Student: The target is a bacterial DUF4180 domain-containing protein.

Target sequence: MTDQTRDIHGVRVLVFNAQGDKLVGERDANIFLSAIWEHEATLAVIPVSRLGDDFLDLRTRIAGEVIQKFVNYQVRLVILGDISAWTSTSKALRDFVYETNRGGSLWFVNDLPELDQKLSAAG

Starting minibinder: GLKEEIKELKEILRFMFVNRPEIIKALKKEARENGTLTDKEVVLAFVKVYDAVLKRLDKVKKELAQ

Predicted complex (target, then binder):
Amino acid sequence: MTDQTRDIHGVRVLVFNAQGDKLVGERDANIFLSAIWEHEATLAVIPVSRLGDDFLDLRTRIAGEVIQKFVNYQVRLVILGDISAWTSTSKALRDFVYETNRGGSLWFVNDLPELDQKLSAAG
Amino acid sequence: GLKEEIKELKEILRFMFVNRPEIIKALKKEARENGTLTDKEVVLAFVKVYDAVLKRLDKVKKELAQ
């Protein structure tokens, strides 16, 4: 039950199960953050299937609030999977994904090998 | 004043963050001995306290900016 810890290039990562309660907003983040702290992880991998329907709608500010909360807990956030359902209809989201992937607080990756590569390059 | 309160709140957050493994371990032990909370409930309770301190800090920072 069934979230999995991994050590990837010296980073303790918690990979959340694809099935489970959704991350709808800032309040729901506490359940995820408590699991992360309990496993002593510093990076969370949250599958796209765990995101609430409005999470990637930038007009709602949900993603921004959740990101800031993860930053306040000193946890890096990774969204895992295909987000083309949202990026195909939103240039603002495409630009946001491009810029945030160049930073250190939030990454979007298609699969775990891509995460492995990004962590290797980050040092 | 407000600047001193900000400093104190930041110190509390740092203390909680740095010592979280030991604090959580102690809280779990107490909860198990008393039959009060599960391990997961203990961690969530600790997270809720940390969150409350963060919210107080944000509020004081906004008051200072006025």

Tutor: Every structure and binding outcome here is a computed prediction, not a measurement.

Student: Can the binder variant p.Arg20Thr + p.Lys40Leu out-bind the starting sequence?

Tutor: No, it is predicted to fall far short. In the start, binder Arg20 rests against target Trp37, while binder Lys40 only grazes target Glu38. The variant has no reliable pose, so lost cover for Trp37 is just a possible cause.

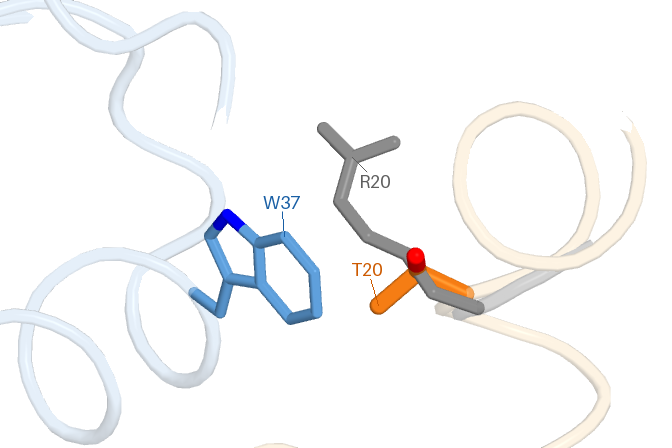
Binder p.Arg20Thr, overlaid on the parent pose near target Trp37, with the old side chain gray, the new orange and the target blue. Each close-up shows one of several predicted models, with close polar atoms joined by dashes; the text goes by what most predictions agree on, which may be fewer bonds.

Student: Is p.Phe17Leu + p.Val47Ala + p.Tyr50Gly harmful or helpful to the complex?

Tutor: Very harmful in the prediction, with no dependable placement. All three original residues touch target Trp37, and binder Val47 and Tyr50 also meet target Tyr73. Shrinking them together probably removes too much nonpolar surface, and glycine may weaken the second helix.

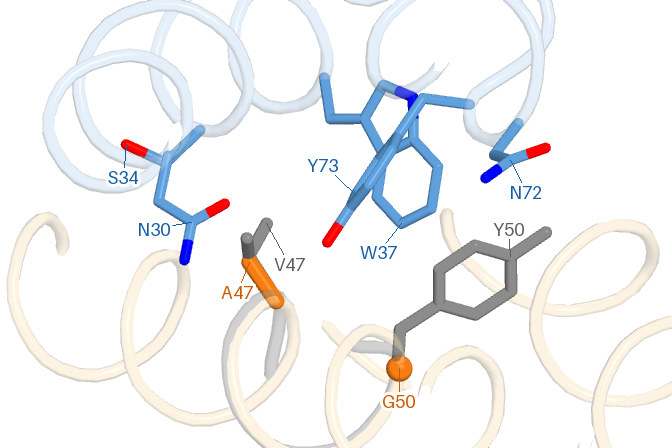
Binder p.Val47Ala + p.Tyr50Gly, overlaid on the parent pose beside target Trp37 and Tyr73.

Student: I'm thinking about p.Val47Ile + p.Tyr50Asn + p.Asp51Glu. Worth it?

Tutor: Probably not; binding is predicted to fall sharply. Binder Tyr50 loses the ring that lies against target Trp37 and Tyr73, a plausible cost. Without a trustworthy pose, it is unclear whether binder Glu51 keeps Asp51's salt bridge to target Lys69.

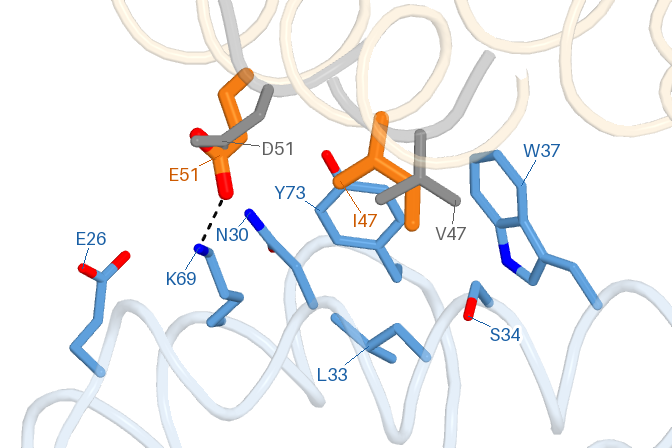
Binder p.Val47Ile + p.Asp51Glu with target Glu26, Trp37, Lys69 and Tyr73.

Student: Say what p.Phe17His + p.Asn19His + p.Arg20Lys does to the interaction.

Tutor: Nothing notable; predicted binding holds, and the start remains the parent sequence. Binder His17 and Lys20 still meet target Trp37, and position 19 has no lasting contact either way. Binder Lys28 loses its salt bridge to target Glu38 without evident cost.

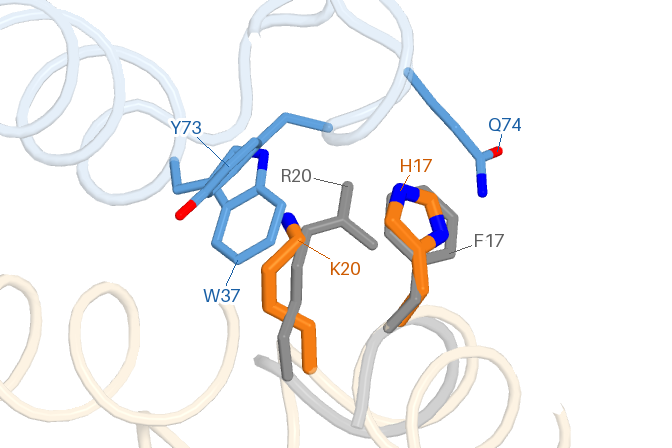
Binder p.Phe17His + p.Arg20Lys beside target Trp37, Tyr73 and Gln74.

Student: I'm worried p.Pro21Tyr + p.Lys40Ser might wreck binding. Should I be?

Tutor: No, it is expected to enhance binding greatly, and this becomes the parent sequence. Binder Pro21 hardly reaches target Glu40, whereas Tyr21 lies against both it and target Trp37. Binder Ser40 hydrogen-bonds to target Glu38, and binder Leu44 gains a backbone hydrogen bond with target Ser34. Both the added ring and the small hydroxyl side chain may contribute.

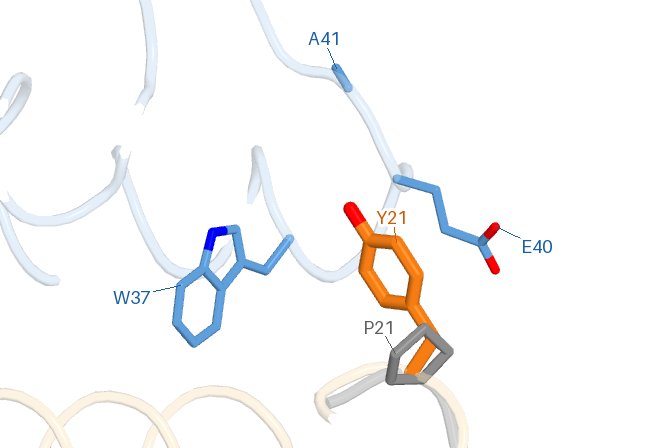
Binder p.Pro21Tyr beside target Trp37, Glu40 and Ala41.

Student: Is p.Phe17Tyr + p.Tyr21Pro likely to be harmful to binding?

Tutor: Yes, it is predicted to be harmful. Binder Tyr17 keeps phenylalanine's contacts with target Trp37 and Gln74, but Pro21 gives up the packing on target Trp37 and Glu40. That loss is the likelier cause.

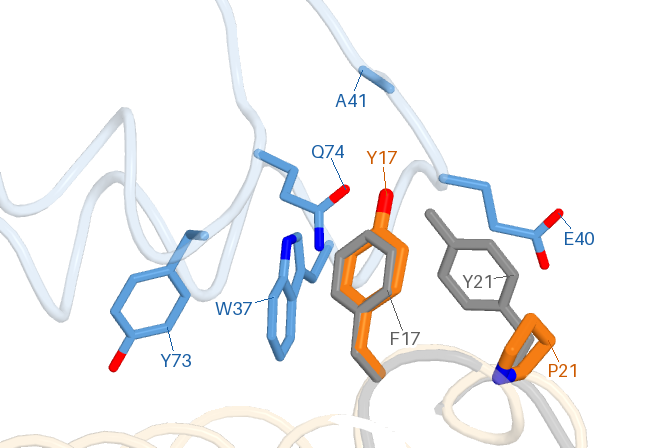
Binder p.Phe17Tyr + p.Tyr21Pro with target Trp37, Glu40 and Gln74.

Student: Can p.Ile24Met + p.Tyr50Ser out-bind the parent sequence?

Tutor: No, its modelled binding falls short. Binder Met24 makes fuller contact with target Trp37, and binder Ser50 hydrogen-bonds to target Tyr73. These and other gains apparently cannot replace Tyr50's packing against both rings and its hydrogen bond to the backbone of target Asn72.

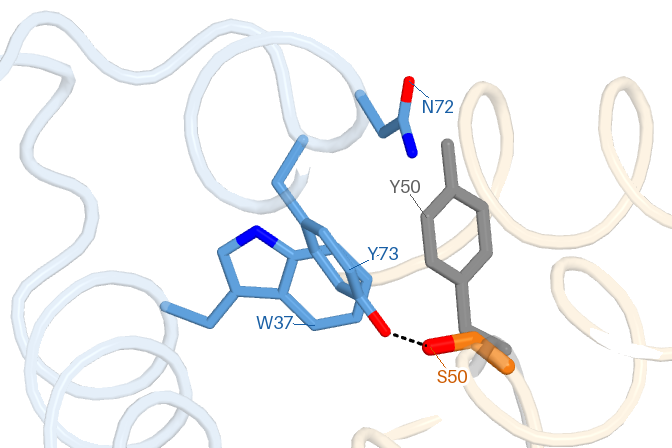
Binder p.Tyr50Ser beside target Trp37, Asn72 and Tyr73.

Student: Does p.Lys28Arg + p.Leu44Pro help or harm the complex?

Tutor: It is predicted to harm it badly. Binder Arg28 forms a salt bridge with target Glu38, but Pro44 scarcely reaches target Ser34, and binder Ser40 loses its hydrogen bond. Proline lacks a backbone amide hydrogen and probably distorts the second helix.

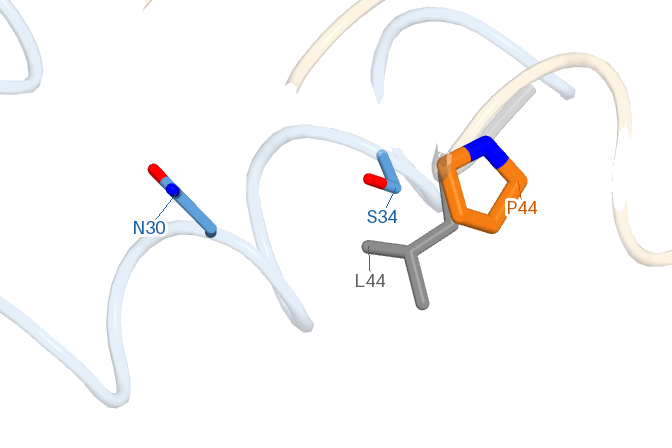
Binder p.Leu44Pro beside target Asn30 and Ser34.

Student: Would p.Arg20Glu + p.Leu54Val + p.Lys55Arg be worth making?

Tutor: Probably not; a steep drop in binding is predicted. In the parent sequence, Arg20 contacts target Trp37, Leu54 meets target Asn72 and Tyr73, and Lys55 skims target Glu26. No credible pose emerges, so the contacts cannot identify the cause.

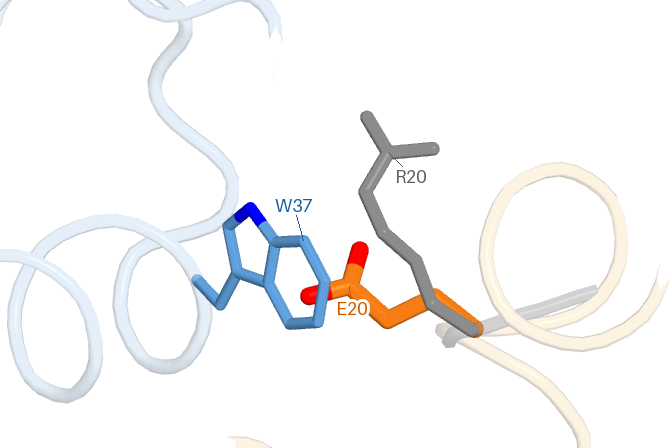
Binder p.Arg20Glu, overlaid on the parent pose near target Trp37.

Student: Tell me what p.Phe17Tyr + p.Ser40Lys does to the interaction.

Tutor: It loosens the modelled interaction. Binder Tyr17 retains the packing, but Lys40 loses serine's hydrogen bond to target Glu38, and binder Leu44 loses its bond to target Ser34. This suggests serine matters, although Tyr17 appears in two weaker designs and may share the blame.

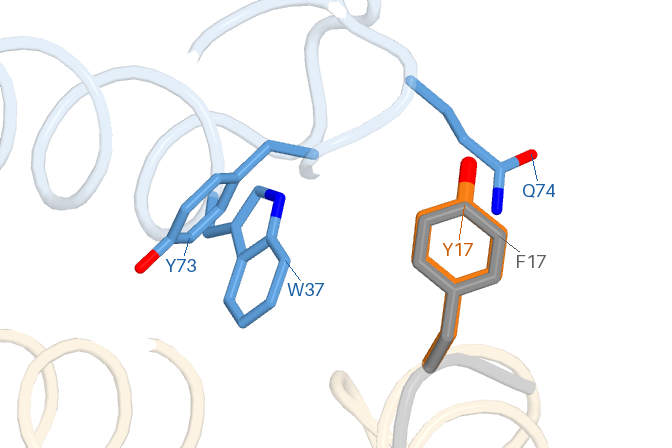
Binder p.Phe17Tyr beside target Trp37, Tyr73 and Gln74.

Student: Should I worry about p.Tyr21Trp + p.Phe46Glu?

Tutor: Yes, binding is predicted to worsen severely, and the placement becomes uncertain. Binder Tyr21 and Phe46 both lean on target Trp37. A charge beside that ring could be costly, or the larger tryptophan may not fit.

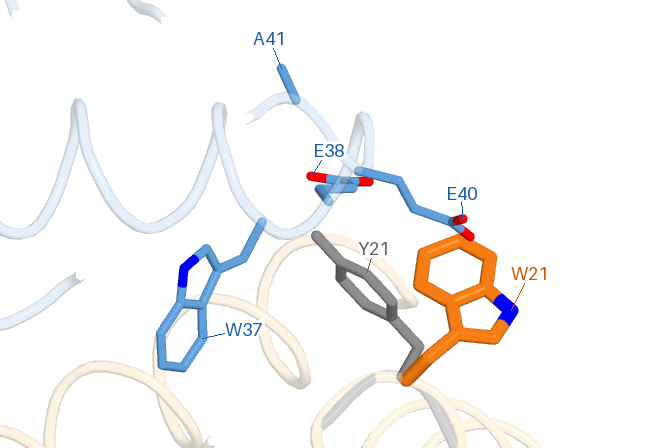
Binder p.Tyr21Trp, overlaid on the parent pose near target Trp37 and Glu40.

Student: Is p.Arg20Pro + p.Tyr21Arg + p.Leu54Gln likely to hurt?

Tutor: Yes, the predicted harm is large, with no reliable pose. The design replaces two binder residues touching target Trp37 and one touching target Asn72 and Tyr73. Proline at 20 might also disturb the first helix.

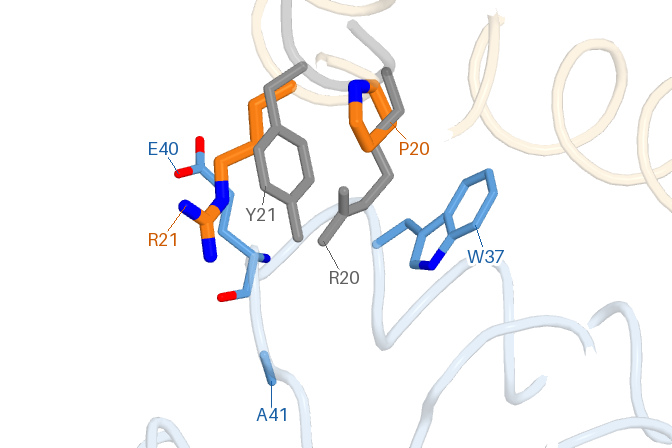
Binder p.Arg20Pro + p.Tyr21Arg, overlaid on the parent pose near target Trp37 and Glu40.

Student: Can p.Phe17Leu + p.Lys48Asn + p.Leu54Glu bind better than the parent sequence?

Tutor: Yes, it is predicted to, and all three substitutions carry forward. Binder Leu17 still touches target Trp37 and Gln74, so a ring seems unnecessary there. Binder Asn48 hydrogen-bonds to target Asn30, where lysine has no steady partner. Binder Glu54 trades packing for a hydrogen bond to target Asn72, and binder Lys55 pairs with target Glu26. These polar gains may outweigh the hydrogen bonds lost by binder Leu44 and Tyr50.

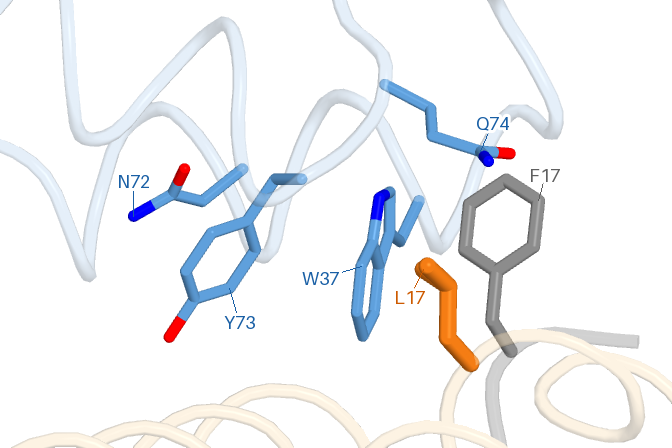
Binder p.Phe17Leu beside target Trp37 and Gln74.

Student: Is p.Ile24Thr + p.Lys28Leu + p.Val43Trp helpful or harmful?

Tutor: Very harmful, by prediction. Binder positions 24 and 28 lose their faint contacts. Binder Val43 sits against target Ser34 and Glu38, while Trp43 meets target Trp37 and Glu38. Its bulk may displace binder Tyr21, which leaves Trp37; binder Glu54 also loses its hydrogen bond.

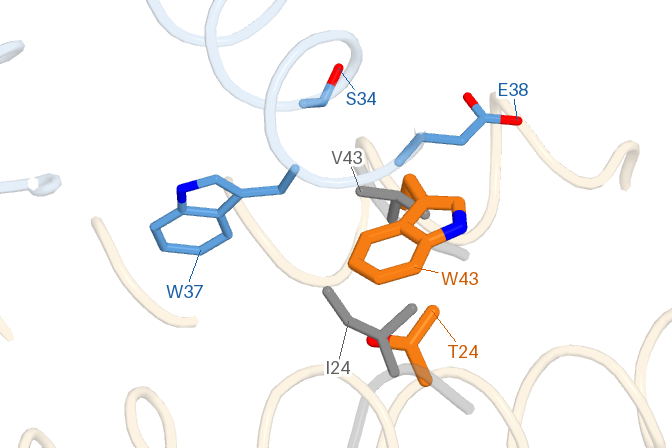
Binder p.Ile24Thr + p.Val43Trp with target Ser34, Trp37 and Glu38.

Student: How about p.Phe46Leu + p.Glu54Leu? Worth it?

Tutor: Probably not; binding is predicted to fall. Binder Leu46 still meets target Trp37, but binder Leu17 no longer does. Leu54 restores packing on target Asn72 and Tyr73, while binder Lys55 loses its salt bridge to target Glu26. Either substitution could be responsible.

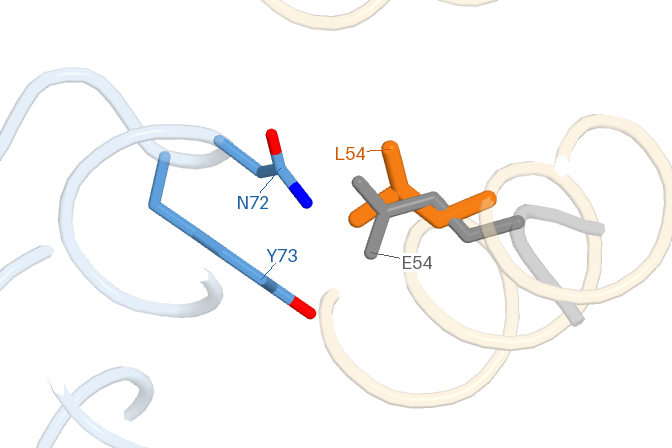
Binder p.Glu54Leu beside target Asn72 and Tyr73.

Student: Say what p.Asp39Glu + p.Lys61Glu does to the interaction.

Tutor: It tightens the predicted interaction, and both substitutions are kept. Binder Asp39 only brushes target Glu38, Glu39 puts a like charge near it, and position 61 has no steady contact either way. Binder Lys28 regains its salt bridge to Glu38, but the substituted residues' own contacts do not explain the gain.

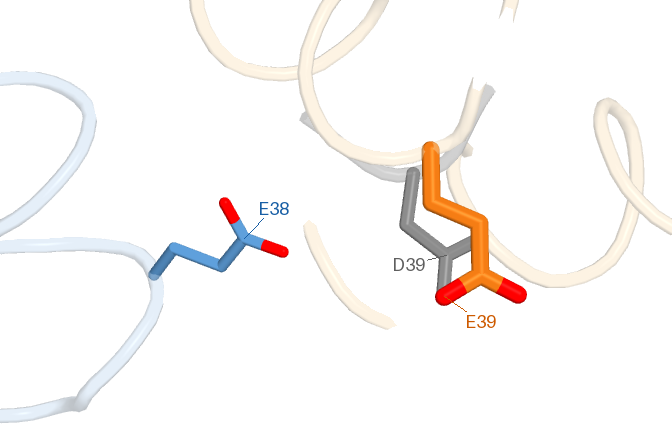
Binder p.Asp39Glu beside target Glu38.

Student: Which design is best overall?

Tutor: That last one, predicted to bind far better than the start, with a confidently modelled interface. It carries p.Phe17Leu + p.Pro21Tyr + p.Asp39Glu + p.Lys40Ser + p.Lys48Asn + p.Leu54Glu + p.Lys61Glu.

Final sequence: GLKEEIKELKEILRFMLVNRYEIIKALKKEARENGTLTESEVVLAFVNVYDAVEKRLDKVEKELAQ

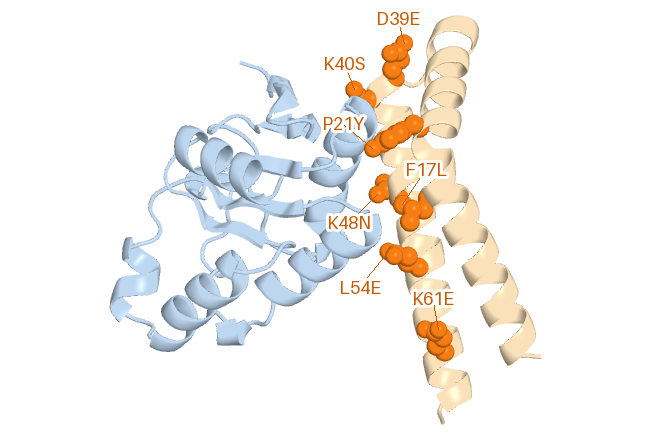
The final complex, with the target pale blue, the binder pale orange and side chains that differ from the start as orange spheres.

Student: What does this target want from a binder?

Tutor: The predictions favor surrounding target Trp37 with nonpolar surface: binder Leu17, Tyr21, Ile24 and the long side chain of Arg20 from the first helix, and Phe46, Val47 and Tyr50 from the second. The last two also cover target Tyr73, while aliphatic Val43 and Leu44 of the binder sit against target Ser34.

Around that core they favor polar partners: binder Ser40 and Lys28 for target Glu38, binder Asn48 and Asp51 for target Asn30, and salt bridges from binder Asp51 and Lys55 to target Lys69 and Glu26, respectively.

They disfavor designs that shrink binder Tyr50, remove Tyr21, or introduce proline at 20 or 44, tryptophan at 43 or glutamate at 46. Every design combines substitutions, so each single-position preference remains an inference.